# Fitting a minibinder to a redoxin domain protein

The surface covered by the binder was made mostly of loops, with exposed aromatic and aliphatic side chains lying among polar ones. It belonged to a redoxin domain-containing protein from Chitinophagaceae, and the binder was a 64-residue miniprotein. All structures and binding effects described here came from prediction, and none from a laboratory test.

Target sequence: MQKLSLLLIASLVFSFSYAQPAVGANAKEISLPNAAGKTISLSSLKGKMVLIDFWASWCGPCRRTVPSLKKIYSAYHSKGFEVYSISLDNDANDWKLAMKEDKISWPSVLDIKGDYAGPWEVNFIPNTFLLDTKGKILAINPSHQELEKMLKDGLK

Starting binder sequence: QDLERIIEVVKKNGGKGLLFIVPAGDDSYDIYLLDGTLIETVDDLEEAEKLFKKYKKELEKYLQ

Folding the sequences together gives this model.
């Protein structure tokens, strides 16, 4: 009993540490459809600093960050900043309406089945990951002030 | 009560039992289902995480 319990605990801890996205690790591939049904892969954005943004249309705090993120996007997009926006909505129409209301113009995809929320341990939203130009995680949930500083330093 | 309500919403969503913690301001936290249904609001992150794990575990058992 005790030996089996210790092995299970150790195996579980090791699996979580290995599987979890962490600062310094390379981001695992994400491939999801946009509103037109076209698959956009995270790797297609390599060469840019990318903010992965997990959100949902019903998430008030998520929606409230959009005006500030739009200002940052406007300032840094042409310098090599991109947003990879992943909606966790279970209704594609709610997602599309929210994007229209918030006037979101960055790459946006839908994880309708939740295939990435689990492996990325997205238990909170908003939940964001900033990648360097090679796809390595630089920060998890940076404030927009921290984000802007990292973009300024990384995109000369 | 909370479990029964959660199960009813999950059934309406085709059996997807995903949960999310959402900061609600002033050190309070909401627990939502995937469809945006508010399950509970608590004033402590540690309690929110505990409830999240409890509901997630119960939903996984039910959905099996």
């Amino acid at each position: 009993m005790q030996k089996l319990s210790l092995l299970l605990i150790a195996s579980l801890v090791f699996s979580f540490s290995y599987a979890q996205p962490a600062v310094g690790a390379n981001a695992k591939e994400i491939s999801l459809p946009n509103a037109a049904g076209k698959t956009i892969s995270l790797s297609s954005l390599k060469g840019k600093m990318v903010l992965i943004d997990f959100w949902a249309s019903w998430c008030g705090p998520c929606r409230r960050t959009v005006p500030s993120l739009k200002k940052i996007y406007s300032a840094y997009h042409s310098k090599g900043f991109e947003v990879y926006s992943i909606s966790l909505d279970n209704d594609a129409n709610d997602w599309k309406l929210a994007m229209k209301e918030d006037k979101i113009s960055w790459p946006s995809v839908l994880d309708i089945k939740g295939d990435y929320a689990g492996p990325w341990e997205v238990n909170f939203i908003p939940n964001t990951f900033l990648l360097d130009t090679k796809g390595k995680i630089l920060a998890i949930n940076p404030s927009h002030q921290e984000l802007e500083k990292m973009l300024k330093d990384g995109l000369k | 009560q909370d479990l029964e309500r959660i199960i009813e919403v999950v059934k309406k969503n085709g059996g997807k039992g995903l949960l999310f913690i959402v900061p609600a301001g002033d050190d309070s936290y909401d627990i939502y289902l995937l469809d945006g249904t508010l399950i509970e609001t608590v004033d402590d992150l540690e309690e929110a995480e505990k409830l999240f794990k409890k509901y997630k575990k119960e939903l996984e058992k039910y959905l099996q």

In the starting model, the binder's first strand paired through Ile21 with the backbone of target Asn123 and Ile125, while its Phe20 and Val22 rested on hydrophobic side chains. The second strand and the loop after it lay along target Trp58, and the second helix covered target Asn123 and Phe124. Each variant carried one binder replacement, made in the best design so far, called the template.

## The first strand and the second helix

P23L replaced a proline in the first strand that grazed target Pro61, Ile125 and Pro126. In this variant, the predicted association was weaker than in the template. Leucine only brushed Pro61 and Ile125, although binder Phe20 now reached target Val122 and binder Val22 reached Cys59. Proline's ring restricts the backbone, so it may have helped to hold the strand in shape.

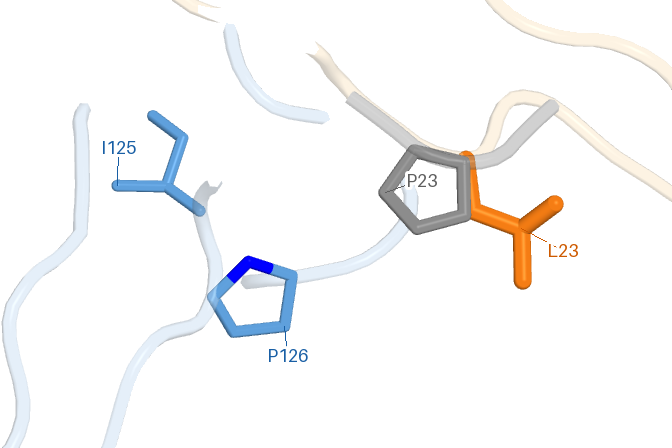
P23L beside target Ile125 and Pro126, with the old side chain in gray, the new one in orange and target residues in blue. In every panel, a dashed line is a polar contact in that particular model; a bond that most other predictions lack is treated as absent in the text.

Leu45, in the binder's second helix, lay against target Phe124. Introducing L45K left predicted binding about the same, and the template was retained. Lysine kept that contact, while binder Tyr29 also met Phe124 and Val22 met target Cys59. The hydrocarbon stem of lysine could probably stand in for leucine while its charge stayed in water.

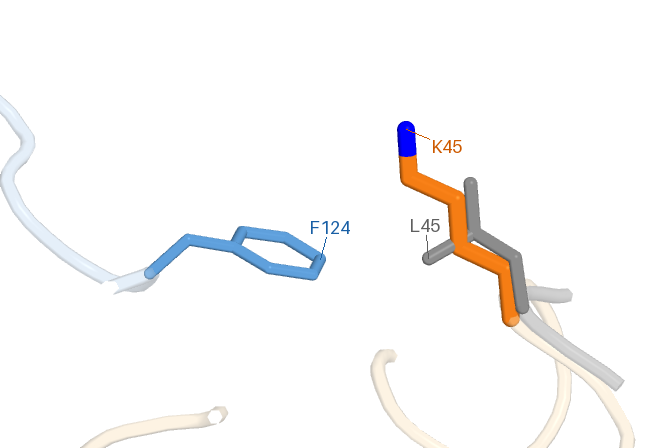
L45K beside target Phe124.

Binder Phe20 sat on the first strand, among target Trp58, Leu88 and Ile125. When it came to F20H, modelled binding got worse. Histidine touched Leu88, Val122 and Ile125 and hydrogen-bonded to the Val122 backbone, but lost Trp58. The smaller, more polar ring seemed a poor match for these hydrophobic surroundings.

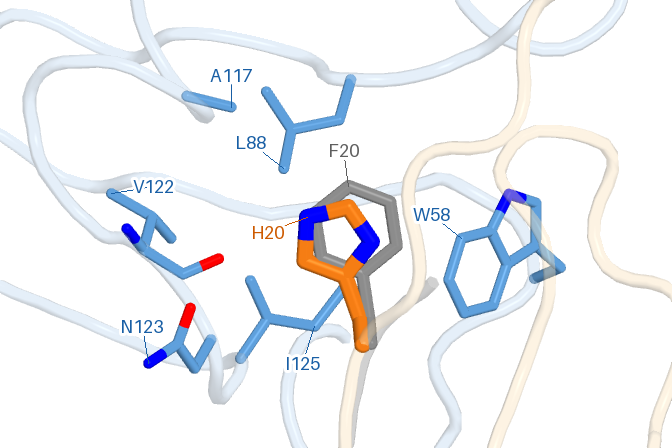
F20H among target Trp58, Leu88, Ala117, Val122, Asn123 and Ile125.

## The loops and the hydrophobic patch

D35L changed an aspartate in the loop after the second strand, which only skimmed target Trp58 and Asn90. I'd call it a heavy loss for predicted binding. The variant could not be placed on the target with confidence, so its contacts were unknown. Aspartate often stabilizes turns, and leucine may have disturbed the shape of this one.

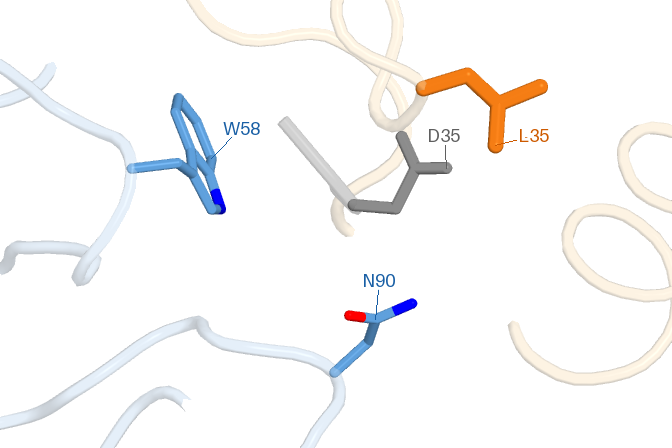
D35L, laid onto the earlier design's pose, near target Trp58 and Asn90.

Binder Leu18, in the loop before the first strand, made glancing contact with target Gly114. What L18Q did to predicted binding was strengthen it, and this variant became the template. Glutamine had no consistent partner on the target, so the contacts did not explain the gain. Perhaps a polar side chain was better suited to a position with so little to bury against.

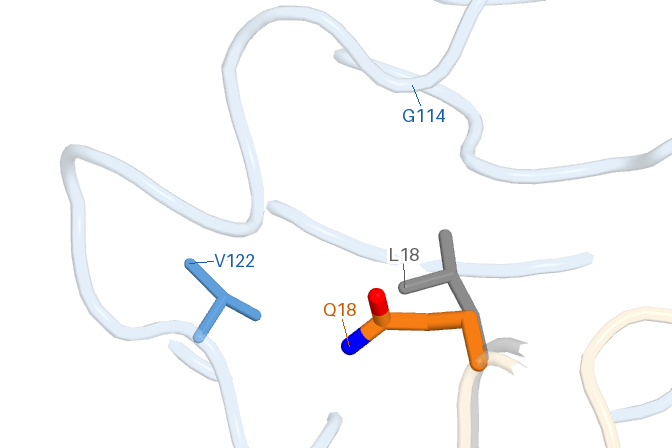
L18Q near target Gly114 and Val122.

F20R returned to the binder phenylalanine nestled against target Trp58, Leu88 and Ile125. Judged against the new template, it conferred diminished binding in the model. Arginine kept those neighbours and hydrogen-bonded to the Val122 backbone, and binder Tyr29 reached target Phe124. As with histidine, the hydrogen bond apparently did not repay the cost of putting a polar group in a hydrophobic site.

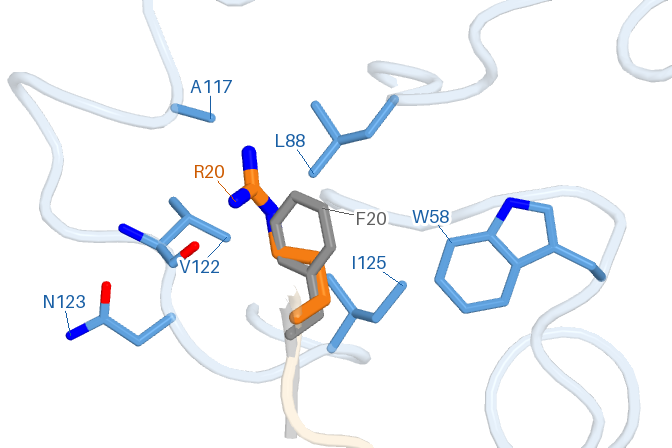
F20R among target Trp58, Leu88, Ala117, Val122, Asn123 and Ile125.

F52L altered a residue of the second helix that leaned on target Asn123. In this variant, the computed association was about as strong as in the template, which stayed in place. Leucine rested on the same asparagine, suggesting that the contact did not require an aromatic ring.

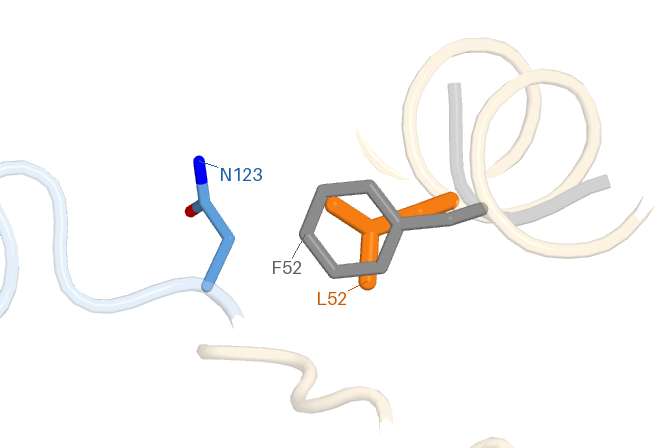
F52L beside target Asn123.

## Around target Trp58 and beyond

Tyr32, on the binder's second strand, lay against target Trp58. Introducing Y32F left expected binding essentially intact, and the tyrosine was kept. Phenylalanine made the same contact. Since the two residues differ only by a hydroxyl, that group probably contributed little.

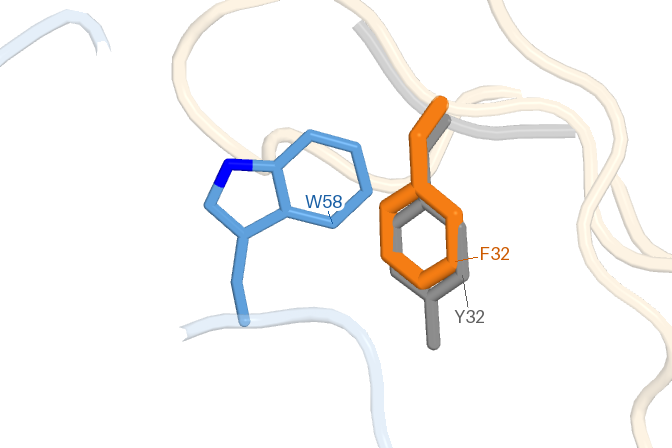
Y32F beside target Trp58.

D35F put an aromatic ring in place of the loop aspartate, which in this template just brushed target Trp58. Here predicted binding got far worse. Phenylalanine did settle against target Asn90, so the loss was not for want of a contact. Together with the leucine result, this suggested that the loop accommodated hydrophobic bulk poorly or depended on the aspartate itself.

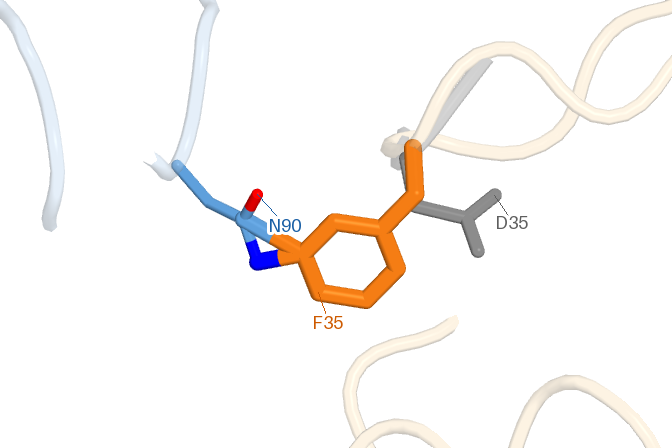
D35F beside target Asn90.

Binder Glu4, in the first helix, had no lasting contact with the target. I'd call E4D neutral for modelled binding, and it was not carried forward. Aspartate also stayed clear of the interface, and shortening a distant side chain while keeping its charge presumably changed little.

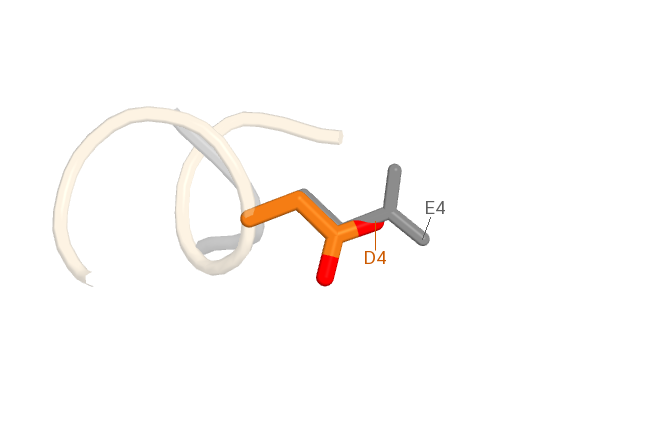
E4D, with the old binder laid onto the new pose and no target residue close enough to draw.

Y32P revisited the second-strand tyrosine that rested on target Trp58. What it did to predicted binding was weaken it severely. Proline still touched Trp58, and binder Asn13 gained a hydrogen bond to target Asn90. Unlike tyrosine and phenylalanine, however, proline has neither an aromatic ring nor a backbone NH, so it probably covered the tryptophan less well and disrupted the strand.

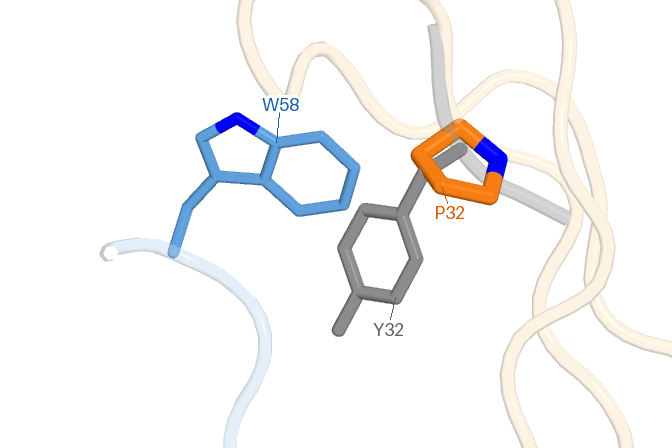
Y32P beside target Trp58.

Binder Leu34, in the loop after the second strand, hydrogen-bonded through its backbone to target Trp58 and lay against Leu88 and Asn90. Judged against the template, L34R conferred improved binding in the model, and it was carried forward alongside Gln18. Arginine preserved the Trp58 bond and the Asn90 contact, and added hydrogen bonds to the backbone of target Leu88, Asp89, Asp111 and Ile112. Binder Gln18 also bonded to the backbone of target Gly114. This pocket offered exposed backbone groups, which a polar side chain could plausibly satisfy better than leucine.

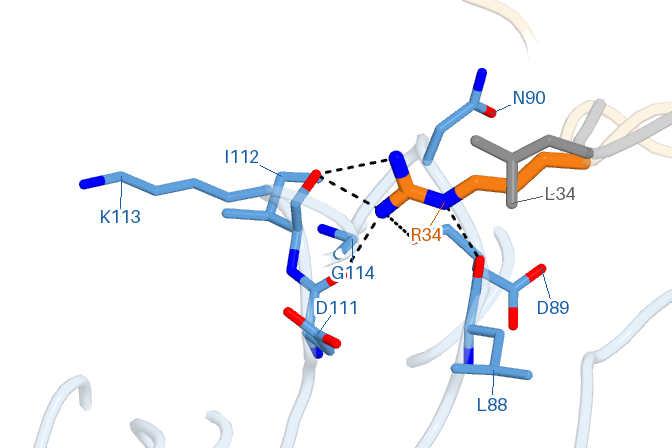
L34R among target Leu88, Asp89, Asn90, Asp111, Ile112, Lys113 and Gly114.

## The rim of the interface

L45K was tried again in the template carrying Gln18 and Arg34, where the helical leucine still touched target Phe124. The predicted association was once more about as strong as in the template, and leucine stayed. Lysine again lay on Phe124, supporting the idea that a hydrocarbon stem was enough here.

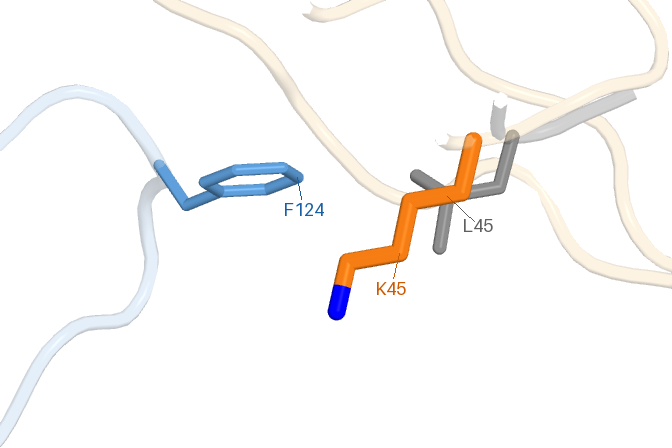
L45K next to target Phe124.

Gly15, in the loop following the binder's first helix, had no regular partner on the target. Introducing G15I left computed binding much as it was, so the glycine remained. Isoleucine reached target Asn90, but a hydrophobic touch on a polar side chain probably offered little.

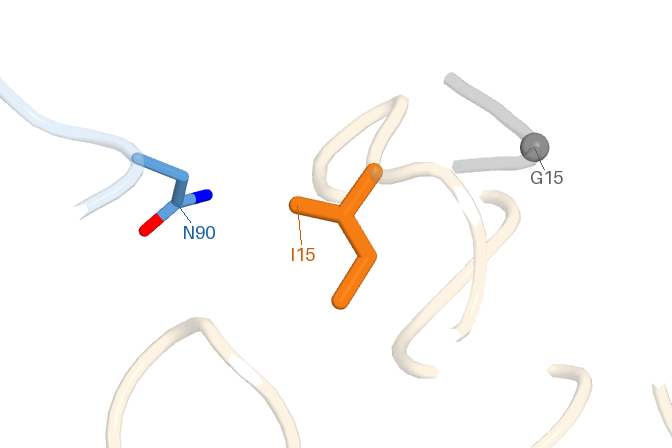
G15I near target Asn90, with the old binder laid onto the new pose.

F52Y added a hydroxyl to the helical phenylalanine resting on target Asn123. With this replacement, predicted binding stayed roughly where it was, as did the template. Tyrosine kept the contact. Elsewhere, binder Lys16 formed a salt bridge with target Asp115, while binder Leu45 and Glu49 lost touch with Phe124. These shifts may have offset each other, or each may have mattered little.

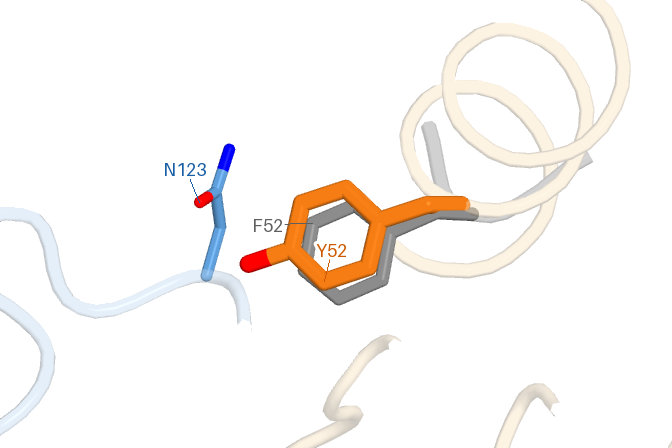
F52Y beside target Asn123.

## The central strand and the loop facing target Asn90

Binder Phe20 was by now surrounded by target Trp58, Leu88, Ala117 and Ile125. I'd call F20I a loss for predicted binding. Isoleucine touched Trp58, Phe124 and Ile125, and binder Val22 also met Trp58, but Leu88 and Ala117 were out of reach. Hydrophobicity alone was therefore not enough. Taken with histidine and arginine, the result suggested a site suited to a large, flat, nonpolar ring.

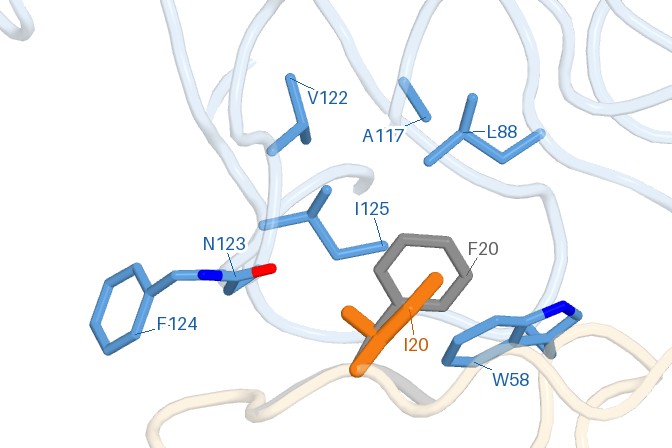
F20I among target Trp58, Leu88, Ala117, Val122, Asn123, Phe124 and Ile125.

D35I replaced the loop aspartate, still only lightly touching target Trp58 and Asn90. What it did to modelled binding was weaken it, though less drastically than leucine or phenylalanine had in earlier templates. Isoleucine leaned on Asn90, binder Arg34 hydrogen-bonded to that residue, and binder Phe20 reached target Val122. Every hydrophobic residue tried here had fared worse despite aspartate's sparse contacts, pointing to a role for it in shaping or solvating the loop.

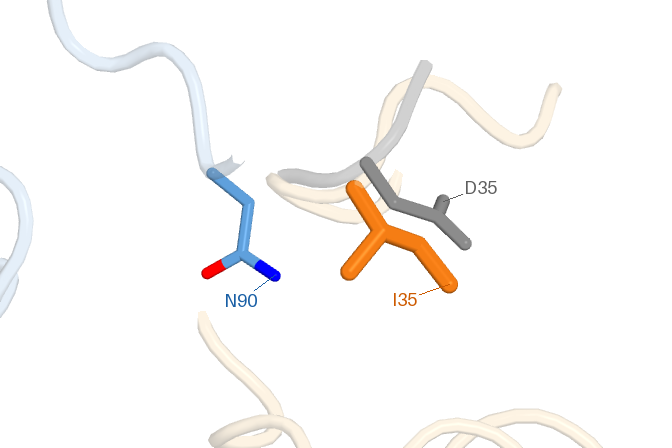
D35I beside target Asn90.

R34S shortened the binder arginine that bonded to target Trp58 and to the backbone of Leu88, Asp89, Asp111 and Ile112, and rested on Asn90. Judged against the template, it conferred improved binding in the prediction and was adopted. Serine kept the backbone bond to Trp58 and hydrogen-bonded with Asn90, including a backbone-to-backbone link, while binder Asp35 settled against Asn90. The arginine's other bonds disappeared, as did the bond from binder Gln18 to target Gly114, so that network had not been essential. Both polar residues had improved on leucine, and the smaller one probably let the loop sit closer to the target.

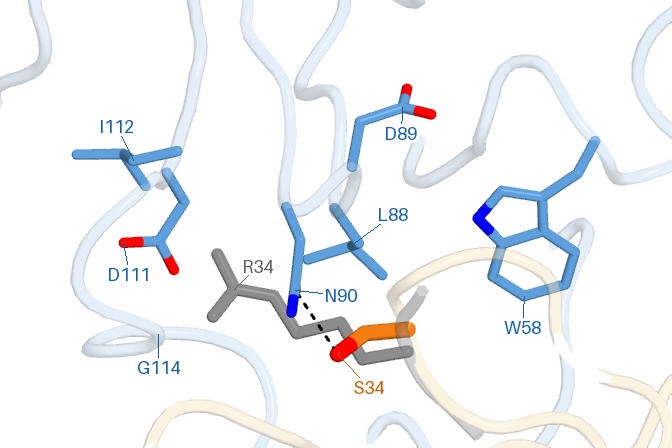
R34S among target Trp58, Leu88, Asp89, Asn90, Asp111, Ile112 and Gly114.

## What this target wants from a binder

The best design differed from the start by L18Q and L34S. It was predicted to bind far better than the starting design, with a confidently modelled interface.

Final binder sequence: QDLERIIEVVKKNGGKGQLFIVPAGDDSYDIYLSDGTLIETVDDLEEAEKLFKKYKKELEKYLQ

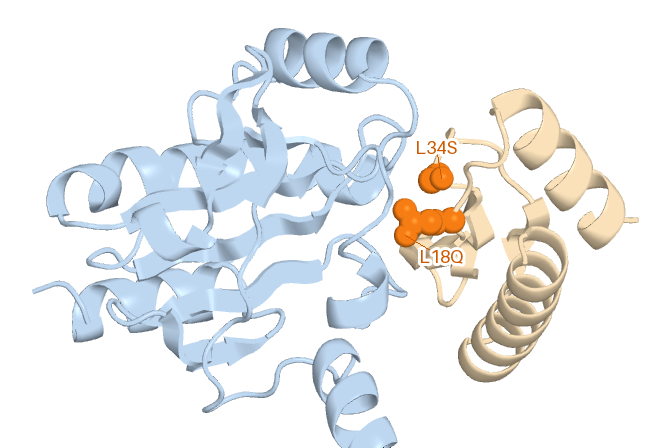
The whole final complex, with the target in pale blue, the binder in pale orange and the side chains that differ from the start as orange spheres.

The predictions favored a hydrophobic centre bordered by polar loops. At the centre, binder Phe20 filled the patch formed by target Trp58, Leu88, Ala117 and Ile125, and did better than polar, charged or branched alternatives. Beside it, Ile21 paired with the backbone of target Asn123 and Ile125, and Val22 rested on Cys59, Pro61 and Ile125, though neither binder position was varied. Proline was preferred to leucine at binder position 23, and either tyrosine or phenylalanine served at position 32, against target Trp58.

In the binder's loops, the models favored glutamine over leucine at position 18, aspartate at 35, and a polar residue at 34, with serine the best of those tried, bonding to target Trp58 and Asn90. The helix over target Asn123 and Phe124 was more tolerant, accepting leucine or lysine at 45 and phenylalanine, leucine or tyrosine at 52.

The changes to avoid, according to the predictions, were giving up Phe20, putting proline at position 32 and placing a hydrophobic side chain at 35. An added contact or hydrogen bond was no guarantee of better predicted binding, which seemed to depend more on whether a side chain suited its surroundings and the backbone that carried it.